# Antibody mutations on the surface of acyl carrier protein

The binder covers a largely helical surface of an Enterobacteriaceae acyl carrier protein, where acidic side chains lie among tyrosines and aliphatic residues. It is an antibody Fv. All structures and binding effects described here are computed, and none has been measured.

Target sequence: MRKIEQNVVGTVNNIIAQALCCDIEQVTKDKDMYYDLLADSLAMIDIFVALEQTYSIAYTEEDITKIERVEDIYHFVNVHI

Starting design: VH: QVQLVQSGAEVKKPGSSVKVSCKASGGTFSRSVVSWVRQAPGQGLEWMGWIKPSRDRTNYAQKFQGRVIITADESSNTAYMELNSLKSEDTAVYYCAKDPYIEIGGILLLDPGIPAIWGQGTMVTVSS VL: DIVLTQTPLSLPVSLGDQASISCRSSQSLLDRNGRSYLHWYLQKPGQSPKLLIYKVSNRFSGVPDRFSGSGSGTDFTLKISRVEAEDLGVYFCSQIQNGTQATFGAGTKLELK

Structure prediction before any mutation:
Amino acid sequence: MRKIEQNVVGTVNNIIAQALCCDIEQVTKDKDMYYDLLADSLAMIDIFVALEQTYSIAYTEEDITKIERVEDIYHFVNVHI
Amino acid sequence: QVQLVQSGAEVKKPGSSVKVSCKASGGTFSRSVVSWVRQAPGQGLEWMGWIKPSRDRTNYAQKFQGRVIITADESSNTAYMELNSLKSEDTAVYYCAKDPYIEIGGILLLDPGIPAIWGQGTMVTVSS
Amino acid sequence: DIVLTQTPLSLPVSLGDQASISCRSSQSLLDRNGRSYLHWYLQKPGQSPKLLIYKVSNRFSGVPDRFSGSGSGTDFTLKISRVEAEDLGVYFCSQIQNGTQATFGAGTKLELK
Repeated sequence: MRKIEQNVVGTVNNIIAQALCCDIEQVTKDKDMYYDLLADSLAMIDIFVALEQTYSIAYTEEDITKIERVEDIYHFVNVHI
Repeated sequence: QVQLVQSGAEVKKPGSSVKVSCKASGGTFSRSVVSWVRQAPGQGLEWMGWIKPSRDRTNYAQKFQGRVIITADESSNTAYMELNSLKSEDTAVYYCAKDPYIEIGGILLLDPGIPAIWGQGTMVTVSS
Repeated sequence: DIVLTQTPLSLPVSLGDQASISCRSSQSLLDRNGRSYLHWYLQKPGQSPKLLIYKVSNRFSGVPDRFSGSGSGTDFTLKISRVEAEDLGVYFCSQIQNGTQATFGAGTKLELK
């Protein structure tokens, strides 16, 4: 069975869009989480909690603080699944 | 928390340029932005723009488009604001400010868009 | 551009008074999540501005609990329950909308009667 990057992208984008209450079409890989999508510290925690629940993975403070763009979240998930 | 240390006061002639530096001490800018805000004597605060040094990404206030250049050098932990074609109306204190990291549930997170850590200010006087 | 109008521009008080400062935005500051990116600063003479309240009602680290912020949309208020001498100075509201263009109110000078 393949766990492809497109499946991760779609699932992560949905998690982001739900946490930020924004249109999923706004969630593209080059978007800055903080300055394009307006995530704040609480929204970032909500996203990582949802990722933890969805993928059964753990995260650290460093994992969250390294995130600048949407694609950084894709890479985080890919490394940990 | 990081401290921001700015370059010293400057006296300039109309038509010239000024470049103010803002150095992070006790840390780095990390993934935050550095905002530039000025204050004419006895006046309010005026936002000029910001830079996100980690991505070399800028945003300028429309009033300053074409006259302001905001840059950063990550290797020296220093941001710069250059204002060109100076006029007497540009006489002001120029501040840099950075977004904070706040602690939530034992996790230190960026709280973006909020100039919280301010430099000491740089007086720029434009007179003939 | 979003204009922030502060009232009053000067607020004379006695120590121990309650003080209230208003900031009105020319456009709603509500985002899709119902949050407003409206902040309050205090600038004492000869000093840099200091952040007091961020995102309407959150006190920044080290800010006494006598400071509180409230409001939504276009109308915002900063309250000081008991003014102390260290609270004197100029208060500014500030906003960032859509992550691009920040503005400041003109300021409210809190001063002794």

Numbering is sequential along each chain. Binder residues are labelled heavy-chain or light-chain, and unlabelled residues belong to the target. Each step is built on, and compared with, the best design so far, called the reference.

## CDR-H3 across the helical face

Step 1 combines heavy-chain L108T and L110Q, which on this prediction would make binding weaker. In the reference, the first leucine hydrogen-bonds to E61 through its backbone, and the second grazes Y34 and S41. Polar replacements may suit this partly hydrophobic face less well, but the variant has no reliable pose to show it.

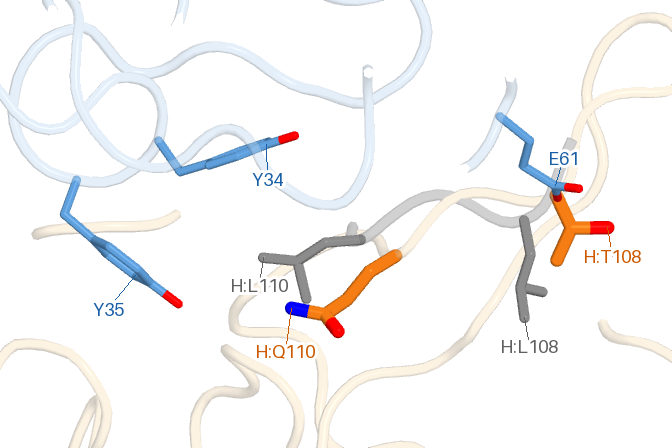
Heavy-chain L108T and L110Q near Y34, Y35 and E61, with old side chains gray, new ones orange and target residues blue. Each close-up shows one of several predicted models, with close polar atoms joined by dashes; the description keeps to bonds found in a majority of the models.

Step 2, heavy-chain D99N with I107V, is predicted to be highly detrimental to binding. The aspartate hydrogen-bonds to Y35, and the isoleucine rests against E61. An amide is a weaker acceptor than a carboxylate, and valine has a shorter reach. Either could matter, though the variant's placement is uncertain.

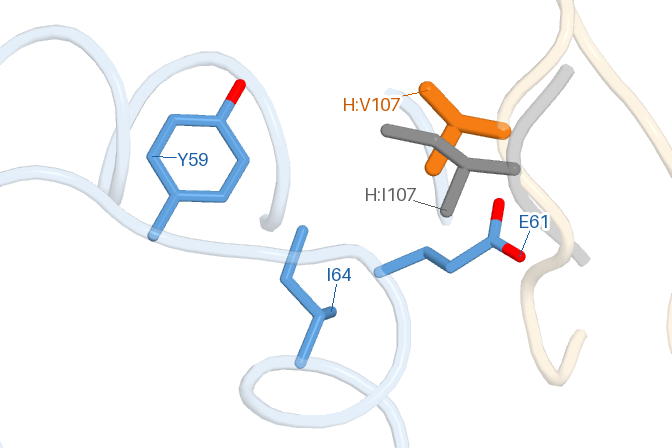
Heavy-chain I107V with Y59, E61 and I64.

In step 3, predicted binding by the heavy-chain P112F variant trails that of the reference. The proline nestles against Y34, Y35 and D40. No dependable pose emerges, but phenylalanine plausibly crowds this site and removes a constraint on the loop's backbone.

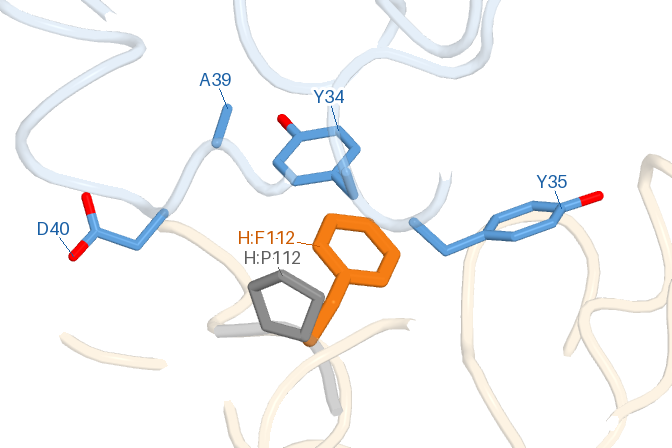
Heavy-chain P112F with Y34, Y35, A39 and D40.

Step 4 introduces heavy-chain I102V, I104V and A116G, which would weaken binding on this prediction. Of these CDR-H3 residues, only heavy-chain I104 is well engaged, against S41, L42 and I45. Heavy-chain I102 skims S41, and heavy-chain A116 has no lasting contact. The new pose is unresolved, and the loss cannot be assigned to one mutation.

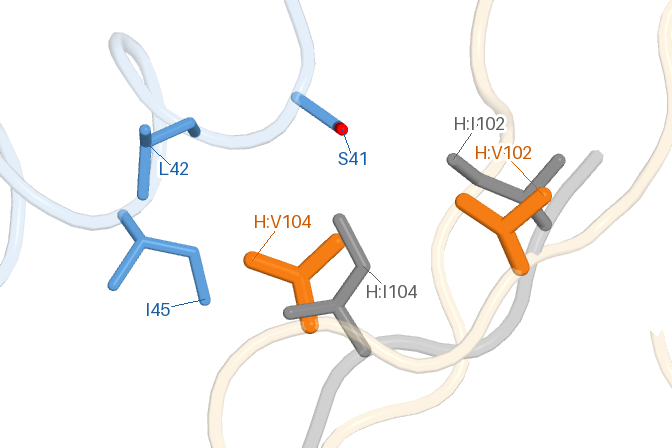
Heavy-chain I104V and I102V with S41, L42 and I45.

## CDR-H1, CDR-L1 and the acidic residues

Step 5 joins heavy-chain R31Y and L110M with light-chain R35Y, and the computed effect on binding is strongly detrimental. Heavy-chain R31 forms a salt bridge with E68 and a hydrogen bond to the K66 backbone, while light-chain R35 pairs with D40. Removing both charges may be costly on an acidic surface. Without a credible pose, their role and that of the methionine remain open.

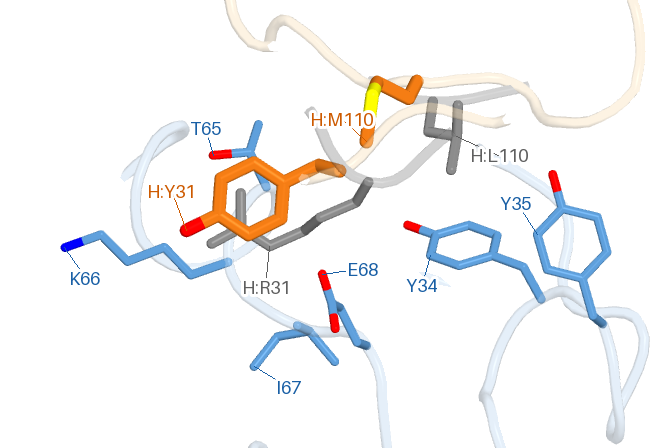
Heavy-chain R31Y and L110M with Y34, Y35 and T65 through E68.

In step 6, the variant carrying heavy-chain G106L, L108Y and D111M falls behind the reference in predicted binding. The glycine has no stable contact, the leucine's backbone bonds to E61, and the aspartate sits close to the like-charged D40. Removing that repulsion might be expected to help, but this combination cannot be placed with confidence, so the cause of the loss is unclear.

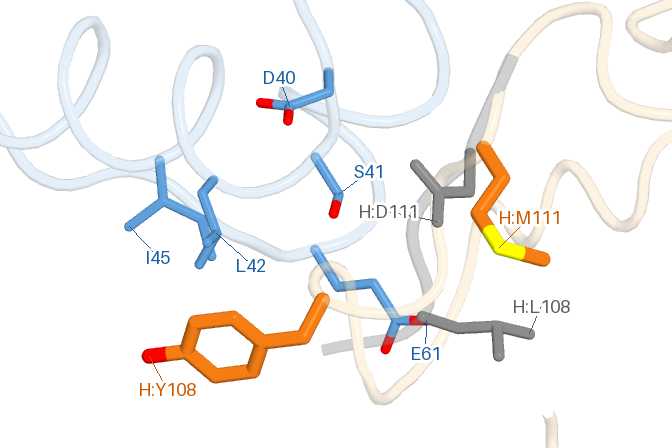
Heavy-chain L108Y and D111M, laid onto the reference pose, with D40, S41, L42, I45 and E61.

Step 7 tests light-chain Y37Q alone, which on this prediction would make binding much stronger. The CDR-L1 tyrosine only brushes L38, and the glutamine makes no persistent contact. Elsewhere, the heavy-chain V33 backbone gains a hydrogen bond to Y35, heavy-chain I107 reaches I64 and heavy-chain L109 reaches T65, while heavy-chain L108 loses its bond to E61. The benefit appears indirect, perhaps because removing the ring lets the heavy-chain loops settle differently. This variant becomes the reference.

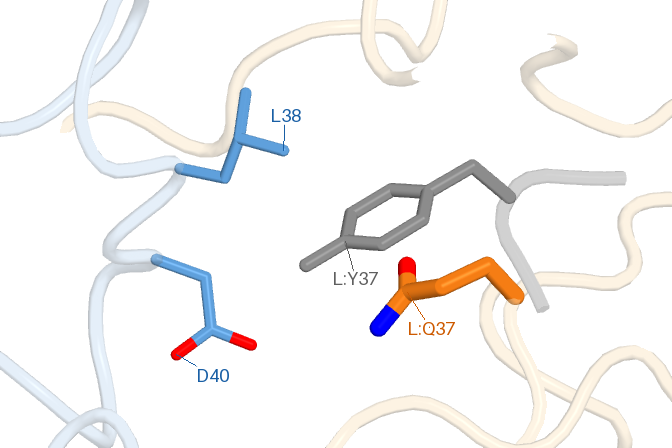
Light-chain Y37Q with L38 and D40.

Step 8, heavy-chain R31N and D111G with light-chain R32H, is expected to be very detrimental to binding. The heavy-chain arginine engages K66 and E68, and the light-chain arginine lies against C21. In the current reference, heavy-chain D111 hydrogen-bonds to both the backbone and side chain of S41, which a glycine cannot reproduce. That may contribute, although the variant yields no trustworthy pose.

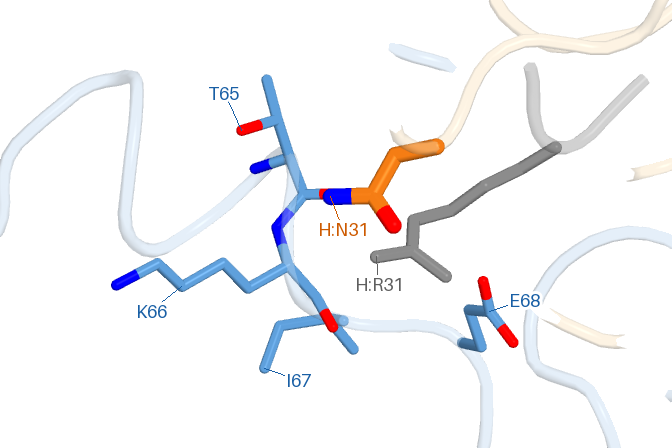
Heavy-chain R31N with T65, K66, I67 and E68.

## CDR-H3 from the tyrosine pair to I64

In step 9, predicted binding by the heavy-chain P112I variant lags far behind the reference. The proline now touches A39 as well as Y34, Y35 and D40. The variant's pose is uncertain, but with both isoleucine and phenylalanine faring poorly, the site seems to need proline's compact shape or rigidity more than hydrophobic bulk.

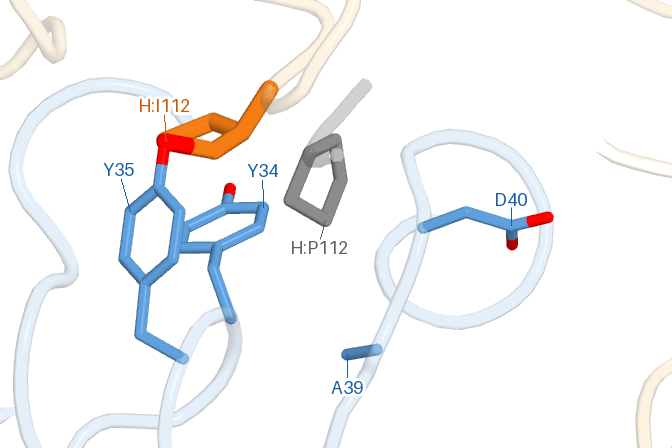
Heavy-chain P112I with Y34, Y35, A39 and D40.

Step 10 pairs heavy-chain D111E with G113F, which on this prediction would strengthen binding. The glutamate remains near D40, keeps the hydrogen bonds to S41 and also presses against that serine. Where glycine barely met Y35, phenylalanine lies against Y35 and L38, and light-chain N98 also reaches L38. The added packing may outweigh the loss of contacts between heavy-chain R31 and the K66 backbone, heavy-chain I104 and I45, and the backbones of heavy-chain L110 and S41. Both mutations are carried forward.

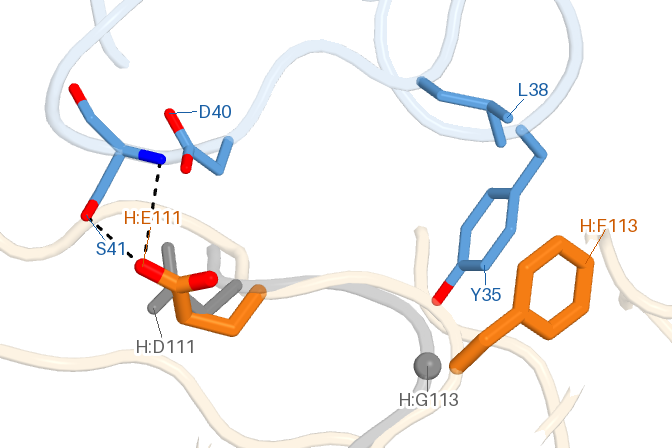
Heavy-chain D111E and G113F with Y35, L38, D40 and S41.

Step 11 combines heavy-chain I104V and I107F with light-chain D31R, and is predicted to benefit binding. The valine keeps S41 and L42 and regains I45, so it is tolerated here despite featuring in step 4. The phenylalanine adds Y59 to the isoleucine's contacts with E61 and I64. The arginine meets L38, whereas the aspartate had no regular partner, and its charge should suit an acidic target.

Light-chain N98 leaves L38, but heavy-chain L108 recovers its bond to E61, heavy-chain R55 rests on E68, and light-chain R32 bonds to the C21 backbone. All three mutations enter the reference, with their separate contributions unknown.

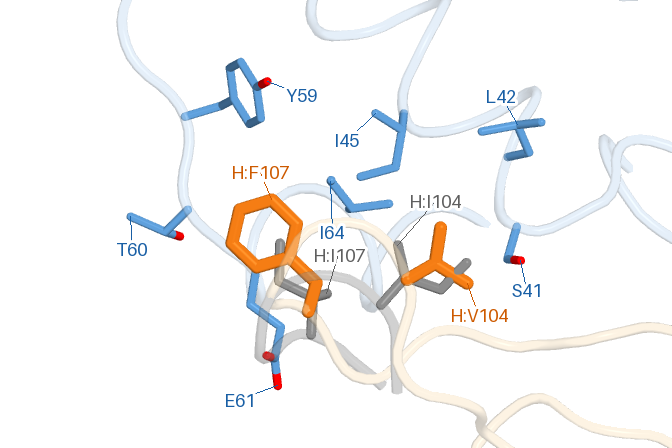
Heavy-chain I107F and I104V with S41, L42, I45, Y59, E61 and I64.

In step 12, the variant with heavy-chain I102G, L110S and P112M trails the reference by a wide margin in predicted binding. The isoleucine only grazes S41, but the leucine and proline both sit against Y34 and Y35. No reliable pose is found. Disturbed packing on the tyrosines would fit the earlier proline replacements.

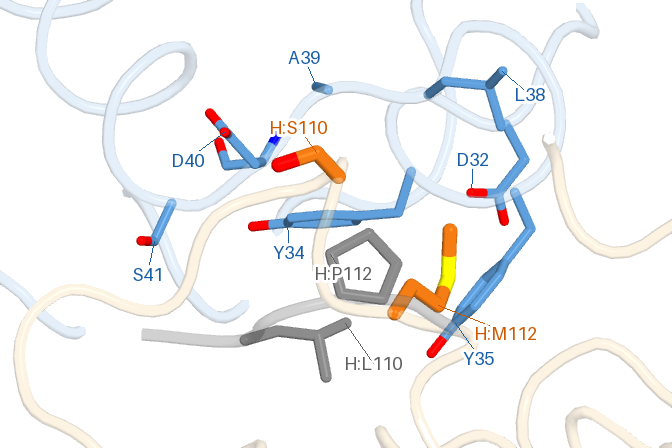
Heavy-chain P112M and L110S, laid onto the reference pose, with D32, Y34, Y35 and L38 through S41.

## Contacts around D32, Y34 and E68

Step 13 introduces heavy-chain K52E and light-chain N33F, which would make binding weaker on this prediction. The CDR-H2 lysine forms salt bridges with D32 and E68, whereas the glutamate loses them and puts a negative charge beside D32. The phenylalanine adds L20 to the asparagine's contact with C21, and heavy-chain R31 bonds to the T65 backbone. Charge reversal is the likelier cause, though heavy-chain E111 also loses packing on S41 and light-chain R31 leaves L38.

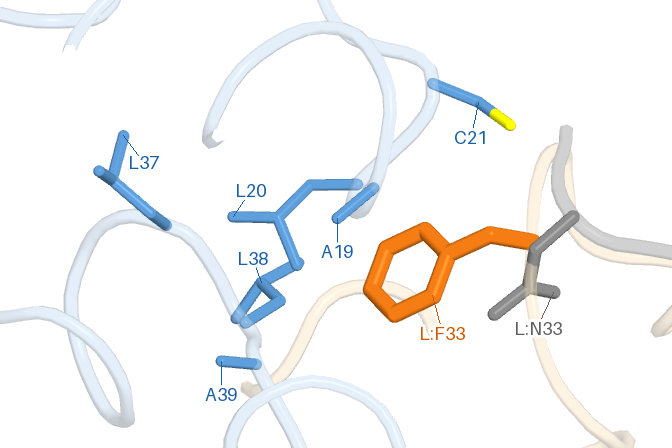
Light-chain N33F with A19, L20, C21, L37, L38 and A39.

Step 14, heavy-chain L108I with L110I, is computed to be detrimental to binding. The first isoleucine preserves the backbone bond to E61, but the second touches only Y34, where leucine also reached Y35. Heavy-chain V104 and E111 both lose packing against S41. Branching closer to the backbone may fit this loop less well.

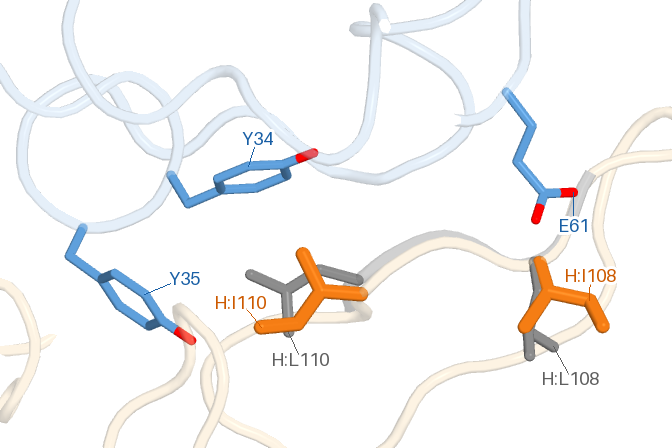
Heavy-chain L110I and L108I with Y34, Y35 and E61.

In step 15, predicted binding by the variant with heavy-chain R31W and F113W resembles that of the reference. The first tryptophan gives up the E68 salt bridge, but hydrogen-bonds to the T65 and I67 backbones and lies along K66, I67 and E68. The second keeps Y35 and loses L38. Gains and losses may cancel, and the reference is retained.

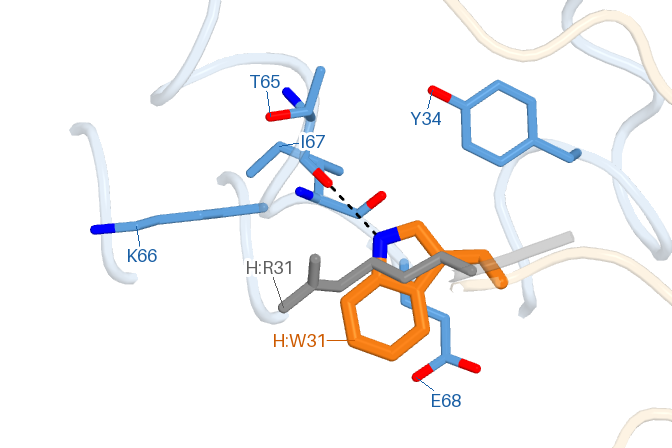
Heavy-chain R31W with Y34 and T65 through E68.

## The interface as a whole

The best design is the step 11 variant, which has a confidently modelled interface and is predicted to bind far better than the start. It carries heavy-chain I104V, I107F, D111E and G113F, with light-chain D31R and Y37Q.

Final design: VH: QVQLVQSGAEVKKPGSSVKVSCKASGGTFSRSVVSWVRQAPGQGLEWMGWIKPSRDRTNYAQKFQGRVIITADESSNTAYMELNSLKSEDTAVYYCAKDPYIEVGGFLLLEPFIPAIWGQGTMVTVSS VL: DIVLTQTPLSLPVSLGDQASISCRSSQSLLRRNGRSQLHWYLQKPGQSPKLLIYKVSNRFSGVPDRFSGSGSGTDFTLKISRVEAEDLGVYFCSQIQNGTQATFGAGTKLELK

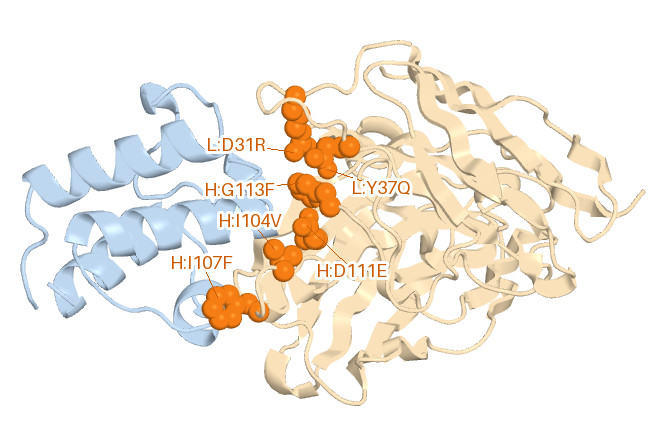
The final complex, with the target pale blue, the binder pale orange and side chains that differ from the start as orange spheres.

The predictions favor a hydrophobic CDR-H3 bordered by positive charge. Heavy-chain L110, P112 and F113 cover the patch formed by Y34, Y35 and L38, with heavy-chain D99 accepting a hydrogen bond from Y35. Aliphatic heavy-chain V104 and L109 and aromatic heavy-chain F107 span L42, I45, Y59 and I64. An acid at heavy-chain position 111 bonds to S41 and is tolerated despite the nearby D40.

Around this core, the favored design pairs heavy-chain K52 with D32 and E68, heavy-chain R57 with D36, light-chain K55 with D40 and light-chain R32 with D23. Heavy-chain R31 also pairs with E68, although tryptophan may be able to stand in for it.

The evidence from single mutations argues for glutamine over tyrosine at light-chain position 37, and against replacing heavy-chain P112. Combined mutations suggest, less firmly, avoiding an acid at heavy-chain position 52 and preserving heavy-chain D99, L108 and L110.